# Changing an antibody Fv against a bacterial transposase

Target, a bacterial transposase: MSRLGRPSKYSDEFKRDAVELVFSTGRPINQVARELGLSHETLRNWVRAAKQQAEVGDGAEAEAADKDAELARLRKRVAELETEKEILRKAAAYFAQEMDR

Starting Fv, numbered sequentially along each chain: VH: QITLKESGPTLVKPTQTLTLTCTVSGFSLTSYMVHWIRQPPGKALEWLGVIARLGFTYYNAAFMSRLTITKDNSKNQVVLTMNNMDPVDTATYYCARNKGLHKEPKYWGQGTLVTVSS VL: DIQMTQSPSSLSASVGDRVTITCKASQDIEDDLAWYQQKPGKAPKLLIYDASTRATGVPDRFSGSGYGTDFTFTISSLQPEDIATYFCQQVYGSVHTFGQGTKLEIK

In silico complex, binder last:
């Protein structure tokens, strides 16, 4: 009974962090697995799943971006300007509140 | 557009220190690792080392005593320093970025030829 | 470091031929093996990763297989634009060694 349907003893967050540790540090999977108390196969399977998910996103985005390089550059610039505008808006609101005090 | 571009001296004298800068654009150095690879003229690719997203470095054992890789995430720069250059170190030097969560380099710079001679 | 032994070192074949190149690792590297094509004066191009998966945009005639220590790269029907040097690379650990390359020429 408990062998089937038993919840994973690892949270989705822990799995994500373990995979991130592999990629952000560049350490071999077997070393990271040992450090976290995981079997090599367990961590390897999580890494493989993450690689497949990232492969779909990166591959599709890279191919599509070649079609409208100028549109992508303009969208990126607009997003940067909107972020800068929001930072300036928050700063102005903060200073206006300080002056009224 | 993802780009990497190697820059630095193209001629170095024996015993001098080589410093090459890889300037990247189209991605963040906090999200990808960057490799340094070289190729002596007419010879095989030699993997030199890598700097991971969090700044951990790994080097080919043959070069690790004289090789340092550093980066500045805010400047979009990865720097290769190789001490005690010798004529056998004459090669085209590449920097390259991995794809997604794969370790192998996918996006390569154009390379820069460094000649080591008197 | 893990040694990668690639064979043959050079190969001459005709258009339409099936071409096979092998790499052998000095230790078990699972499927952490990539294949690259390099044309003269150009940076290498990634063709195959995880031993058998084609990178995006790579033609179907290129394929790879293997697990552990013995790996094979195949061009099913050689085309004139496939003249290049081919390299394998292991990415199993943190040090990522290349094979010595195979120079492919058309007869």
């Amino acid at each position: 009974m408990s062998r089937l349907g038993r919840p994973s003893k690892y949270s989705d967050e822990f799995k994500r962090d373990a995979v991130e540790l592999v990629f952000s540090t560049g350490r071999p999977i077997n070393q990271v697995a040992r450090e976290l108390g995981l079997s090599h196969e367990t961590l390897r399977n999580w890494v493989r799943a993450a690689k497949q998910q990232a492969e779909v996103g990166d591959g599709a985005e890279a191919e599509a971006a070649d079609k409208d390089a100028e549109l992508a550059r303009l969208r990126k610039r607009v997003a940067e300007l909107e972020t800068e505008k929001e930072i300036l808006r928050k700063a102005a609101a903060y200073f206006a509140q300080e002056m009224d005090r | 557009q993802i780009t990497l571009k190697e820059s630095g001296p193209t001629l170095v004298k024996p015993t001098q220190t080589l410093t090459l800068t890889c300037t990247v654009s189209g991605f963040s150095l906090t999200s990808y690792m960057v490799h340094w690879i070289r190729q002596p003229p007419g010879k095989a690719l030699e993997w030199l080392g890598v700097i991971a997203r969090l700044g951990f470095t790994y080097y080919n054992a043959a070069f690790m005593s004289r090789l340092t890789i550093t980066k500045d995430n805010s400047k979009n720069q990865v720097v290769l320093t190789m001490n005690n250059m010798d004529p056998v170190d004459t090669a085209t030097y590449y920097c390259a970025r991995n794809k997604g969560l794969h370790k192998e380099p996918k996006y390569w710079g154009q390379g820069t030829l460094v000649t080591v001679s008197s | 470091d893990i040694q990668m032994t690639q064979s043959p070192s050079s190969l001459s074949a005709s258009v339409g031929d099936r071409v096979t190149i092998t790499c052998k690792a000095s230790q078990d590297i699972e499927d952490d093996l990539a294949w690259y094509q390099q044309k003269p004066g150009k940076a290498p191009k990634l063709l195959i990763y995880d031993a058998s998966t084609r990178a995006t945009g790579v033609p179907d005639r290129f394929s790879g297989s293997g697990y552990g220590t013995d790996f094979t790269f195949t061009i099913s029907s050689l085309q004139p634009e496939d003249i290049a040097t081919y390299f394998c690379q292991q990415v199993y650990g943190s040090v990522h060694t290349f094979g010595q390359g195979t120079k492919l020429e058309i007869k």

All structures and effects on binding here are a prediction model's best guesses, not measurements.

## Heavy-chain p.Arg53Gln and p.Lys103Arg

Heavy-chain Arg53, in CDR-H2, forms a salt bridge with target Glu20 and touches target Ser24, while Lys103, in CDR-H3, grazes the target's Gly26–Pro28 loop. Together, the changes are predicted to favor binding, and the variant becomes the working design.

Gln53 hydrogen-bonds to the target backbone at Phe23, and Arg103 at Val22, Gly26 and Arg27. These bonds may outweigh the salt bridges lost.

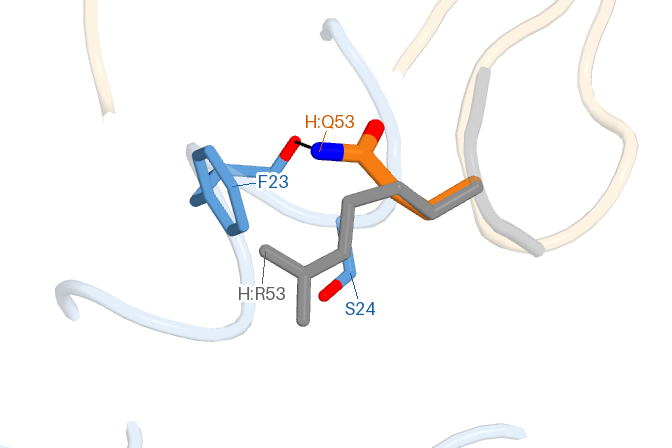
Heavy-chain p.Arg53Gln beside target Phe23 and Ser24, with the old side chain gray, the new one orange and target residues blue. Dashes in these pictures mark polar contacts in a single prediction; the discussion ignores those that don't recur across predictions.

## Heavy-chain p.Ala52Asp and p.Tyr58Leu

Both CDR-H2 residues rest against target Thr25, and Tyr58 hydrogen-bonds to its backbone. The changes are predicted to hurt binding severely and are discarded.

No reliable pose emerges. Burying a charge or removing the hydrogen bond could be responsible.

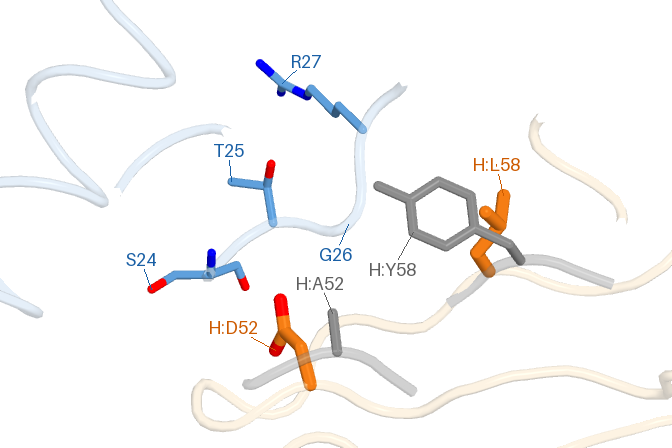
Heavy-chain p.Ala52Asp and p.Tyr58Leu, overlaid on the earlier pose near target Ser24 through Arg27.

## Heavy-chain p.Phe56Ser and light-chain p.Asp31Asn

Phe56, in CDR-H2, lies against target Thr25, and Asp31, in CDR-L1, pairs with target Arg48. The variant's affinity is estimated to be lower than that of the working design, which stays.

Ser56 hardly reaches target Thr25, and Asn31 trades the salt bridge for a hydrogen bond to target Arg44. Either loss could matter.

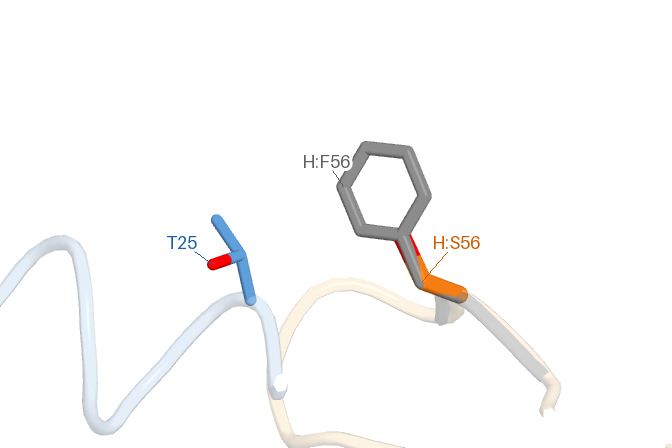
Heavy-chain p.Phe56Ser beside target Thr25.

## Heavy-chain p.Leu101Val and light-chain p.Glu30Arg

Leu101, in CDR-H3, contacts target Phe23, Ala50, Lys51 and Ala54. Glu30, in CDR-L1, bonds with target His40 and Arg44. If we introduce both changes, we see looser predicted binding, so neither is kept.

Val101 exchanges target Ala54 for Val19. Arg30 pairs with target Glu41 but sits near target Arg44, where like charges probably repel.

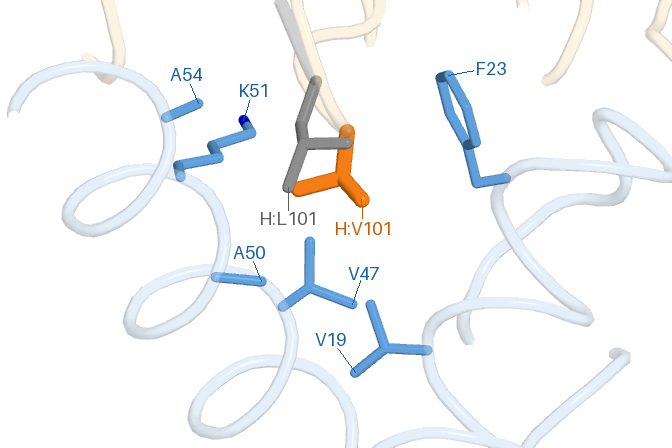
Heavy-chain p.Leu101Val among target Val19, Phe23, Ala50, Lys51 and Ala54.

## Heavy-chain p.Phe56Trp and light-chain p.Ser94Asn

Phe56 touches target Thr25, while Ser94, in CDR-L3, hydrogen-bonds to the backbone of target Gly26. Of the working design and this variant, the better predicted binder is the working design.

Trp56 extends to target Arg27, but Asn94 only leans on target Pro28. The extra packing may not repay the missing hydrogen bond.

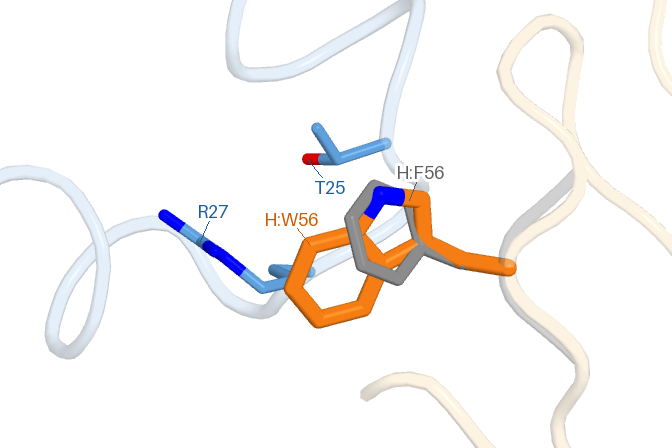
Heavy-chain p.Phe56Trp beside target Thr25 and Arg27.

## Heavy-chain p.Gly100Lys and p.Leu101Tyr

In CDR-H3, Gly100 has no lasting contact, and Leu101 occupies the helical patch around target Phe23 and Ala50. These changes favor binding in the model, and both join the working design.

Lys100 and heavy-chain Tyr32 now meet target Phe23. Tyr101 reaches target Val19 and hydrogen-bonds to target Glu20, while heavy-chain Lys99 switches its salt bridge from target Asp58 to Glu55. A ring with a polar tip plausibly suits this nonpolar patch and its charged rim, although neither change is tested alone.

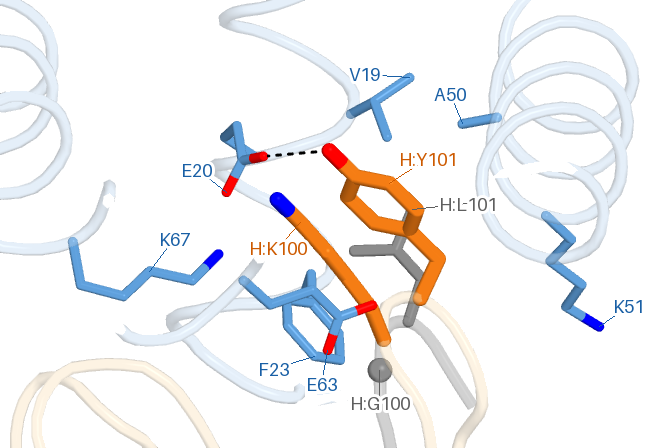
Heavy-chain p.Gly100Lys and p.Leu101Tyr with target Val19, Glu20, Phe23, Ala50 and Lys51.

## Heavy-chain p.Tyr101Ile and light-chain p.Asp50Pro

Tyr101 spans that patch, and Asp50, in CDR-L2, forms a salt bridge with target Lys51. The changes are expected to hurt binding greatly and are dropped.

Ile101 misses target Val19 and Glu20, and Pro50 makes no stable contact. Shorter reach and the lost charge probably both contribute, and proline may also distort its loop.

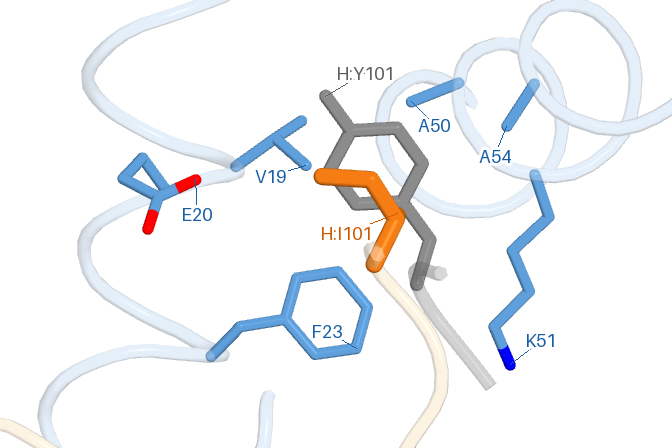
Heavy-chain p.Tyr101Ile among target Val19, Glu20, Phe23, Ala50 and Lys51.

## Heavy-chain p.Lys100Trp and p.His102Gln

Lys100 touches target Phe23, while nearby His102 rests on target Lys51 and hydrogen-bonds to target Glu55. The variant's estimated affinity falls below that of the working design, which is retained.

Both new side chains only brush the target, suggesting that neither tryptophan's bulk nor glutamine's amide fits as its predecessor does.

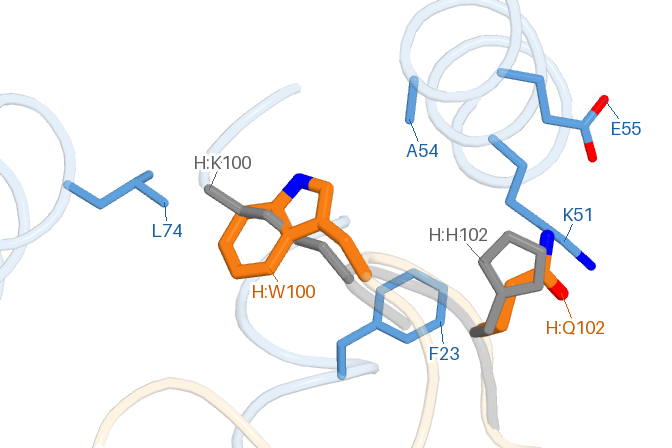
Heavy-chain p.Lys100Trp and p.His102Gln near target Phe23, Lys51, Ala54 and Glu55.

## Heavy-chain p.Phe56Tyr and p.Lys99Tyr

Phe56 contacts target Thr25, and Lys99, in CDR-H3, pairs with target Glu55. If we introduce the two tyrosines, modelled binding loosens, so they are set aside.

Each still touches the same partner, but neutral Tyr99 cannot form the salt bridge, which is the likelier cost.

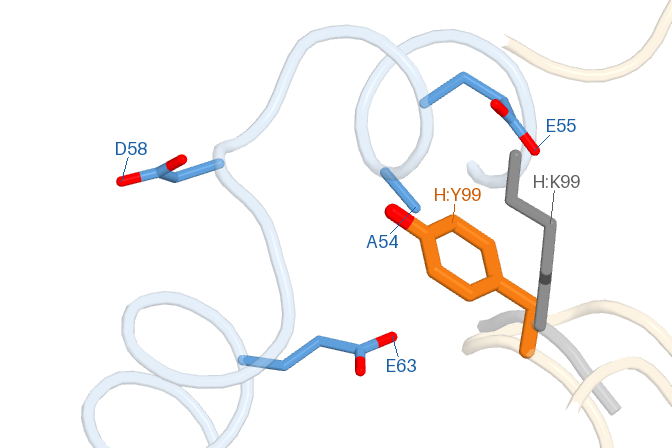
Heavy-chain p.Lys99Tyr near target Ala54, Glu55 and Asp58.

## Heavy-chain p.Gln53Met and p.Arg97Glu

Gln53 hydrogen-bonds to the target backbone at Phe23 and Ser24, while Arg97, in CDR-H3, skims target Glu63. Of the two designs, the working design is predicted to bind better and stays.

Met53 loses the bond to target Phe23, Glu97 makes no lasting contact, and heavy-chain Tyr32 and Lys100 leave target Phe23. The charge reversal might act indirectly, by repositioning CDR-H3.

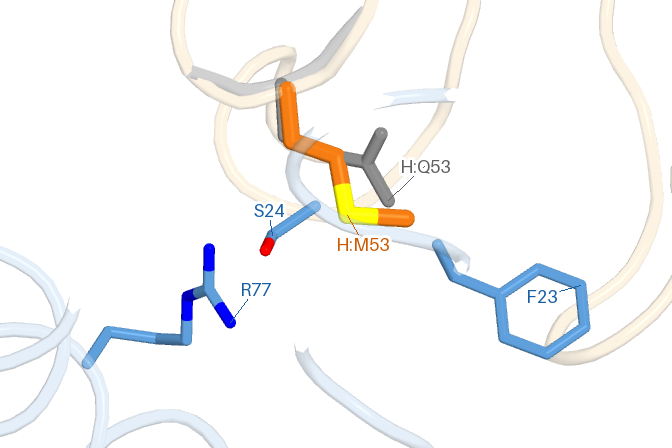
Heavy-chain p.Gln53Met beside target Phe23 and Ser24.

## Heavy-chain p.Tyr32His and p.Phe56Asn

Tyr32, in CDR-H1, lies against target Phe23, and Phe56 against target Thr25. The changes have a roughly neutral influence on predicted binding and are not adopted.

His32 loses contact, but heavy-chain Met33 moves onto target Phe23, perhaps compensating. Asn56 still touches target Thr25, so a ring seems dispensable there.

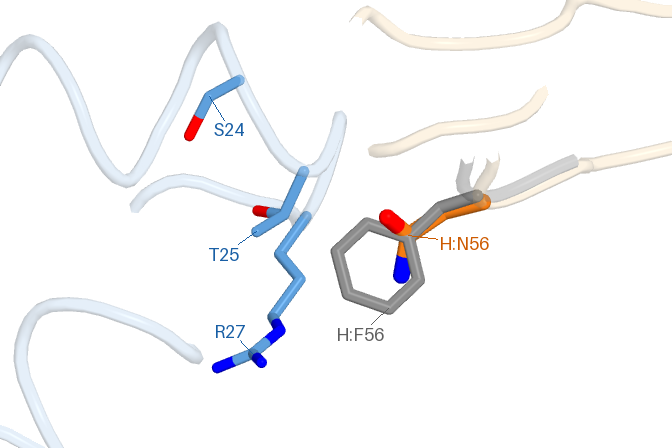
Heavy-chain p.Phe56Asn near target Ser24, Thr25 and Arg27.

## Heavy-chain p.Tyr101Asp and p.Arg103Ile

Tyr101 covers the helical patch, and Arg103 hydrogen-bonds to the backbone of target Arg27. The changes are about neutral for computed binding, leaving the working design in place.

Asp101 covers less of the patch but gains a salt bridge with target Arg16, while Ile103 settles against target Phe23. These gains may offset the loss of the ring.

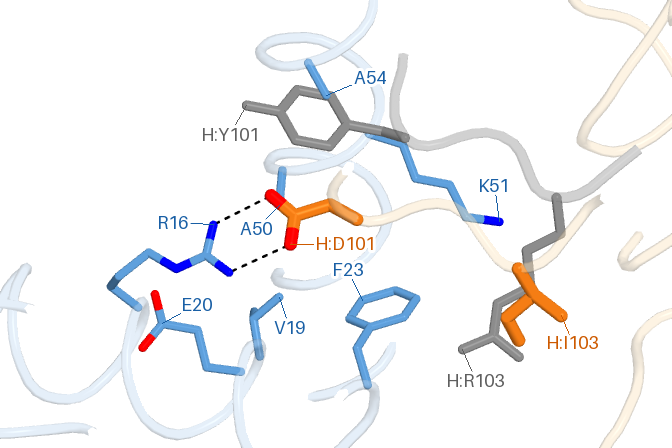
Heavy-chain p.Tyr101Asp and p.Arg103Ile with target Arg16, Phe23 and Ala50.

## Heavy-chain p.Arg103Ser and p.Lys106His

Arg103 holds the backbone of target Arg27, whereas Lys106, also in CDR-H3, has no stable partner on the target. The variant's affinity is estimated to be higher, and it becomes the working design.

Ser103 merely grazes target Phe23, and His106 makes no lasting contact, so their own contacts do not explain the gain. The shifted pose may help: heavy-chain Met33, Lys99 and His102 gain packing against target Phe23, Asp58 and Glu55, respectively.

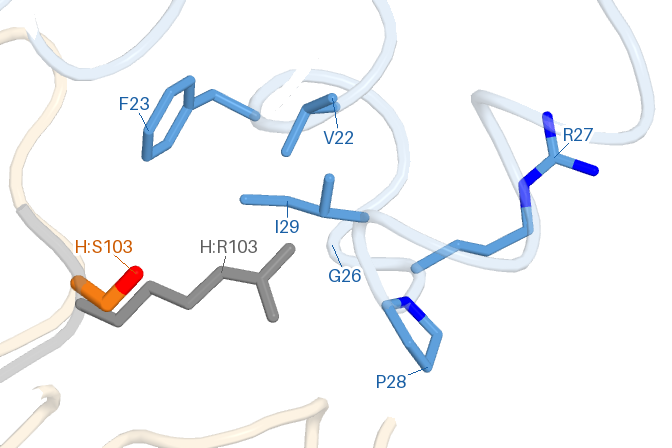
Heavy-chain p.Arg103Ser near target Val22, Phe23 and Gly26 through Ile29.

## Heavy-chain p.Tyr101Leu and light-chain p.Tyr49Met

Tyr101 contacts target Val19, Phe23, Ala50 and Lys51, and framework Tyr49 lies against target Lys51 and Glu55. If we introduce both changes, predicted binding becomes much looser, and neither is carried forward.

Leu101 falls short of target Val19, Met49 disengages, and heavy-chain Lys99 and His102 lose their bonds to target Glu55. Removing both rings appears to unsettle neighboring contacts too.

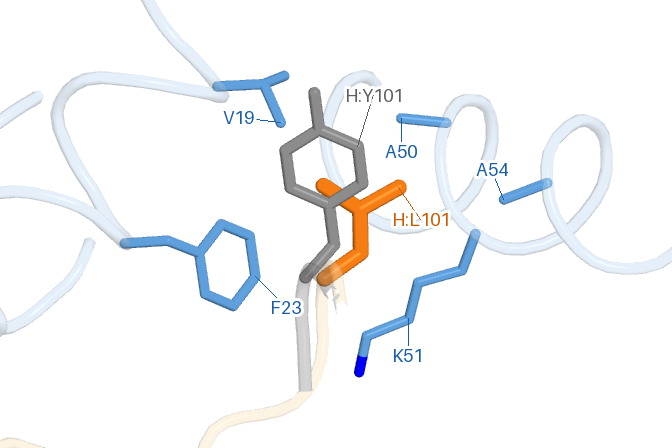
Heavy-chain p.Tyr101Leu among target Val19, Phe23, Ala50 and Lys51.

## Heavy-chain p.Tyr101Leu and p.His102Ser

Tyr101 fills the same patch, and His102 engages target Lys51 and Glu55. Between this variant and the working design, the better modelled binder remains the working design.

Leu101 keeps only target Phe23 and Ala50, and Ser102 scarcely reaches the surface. The smaller side chains probably leave too little contact.

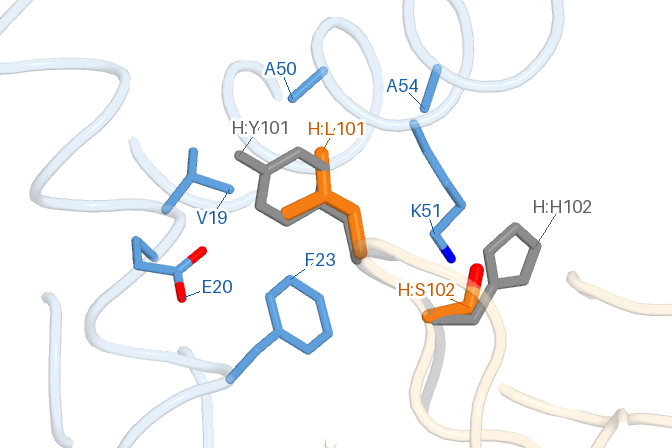
Heavy-chain p.Tyr101Leu and p.His102Ser near target Val19, Phe23, Ala50 and Lys51.

## The resulting design

The best design overall: VH: QITLKESGPTLVKPTQTLTLTCTVSGFSLTSYMVHWIRQPPGKALEWLGVIAQLGFTYYNAAFMSRLTITKDNSKNQVVLTMNNMDPVDTATYYCARNKKYHSEPHYWGQGTLVTVSS VL: DIQMTQSPSSLSASVGDRVTITCKASQDIEDDLAWYQQKPGKAPKLLIYDASTRATGVPDRFSGSGYGTDFTFTISSLQPEDIATYFCQQVYGSVHTFGQGTKLEIK

It carries heavy-chain p.Arg53Gln, p.Gly100Lys, p.Leu101Tyr, p.Lys103Ser and p.Lys106His, and is predicted to bind far better than the starting Fv.

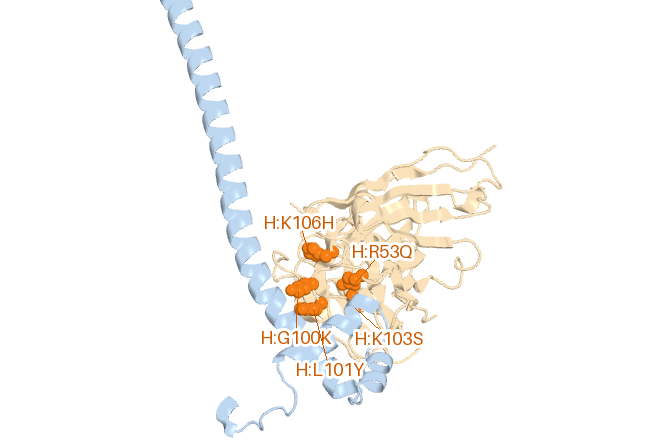
The final complex, with the target pale blue, the binder pale orange and changed side chains as orange spheres.

## What the predictions favor

On the target's helices, the predictions favor tyrosine at heavy-chain 101, covering target Val19, Phe23, Ala50 and Lys51. Aspartate is tolerated there alongside heavy-chain Ile103. Heavy-chain Lys99 and His102 and light-chain Tyr49 surround target Glu55 with a positive charge, a hydrogen bond and a ring. Acidic light-chain residues 30, 31, 32 and 50 complement target Arg44, Arg48 and Lys51.

Along target Ser24 to Gly26, the favored design makes backbone hydrogen bonds through heavy-chain Gln53, Leu54 and Tyr58 and light-chain Ser94, while heavy-chain Ala52 and Phe56 supply packing. Heavy-chain 103 need not be large or charged.

The predictions argue against aliphatic residues at heavy-chain 101, removing the light-chain acids, stripping target Glu55 of its partners, and combining a charge at heavy-chain 52 with loss of Tyr58. Because every trial pairs two changes, each single-position preference remains an inference.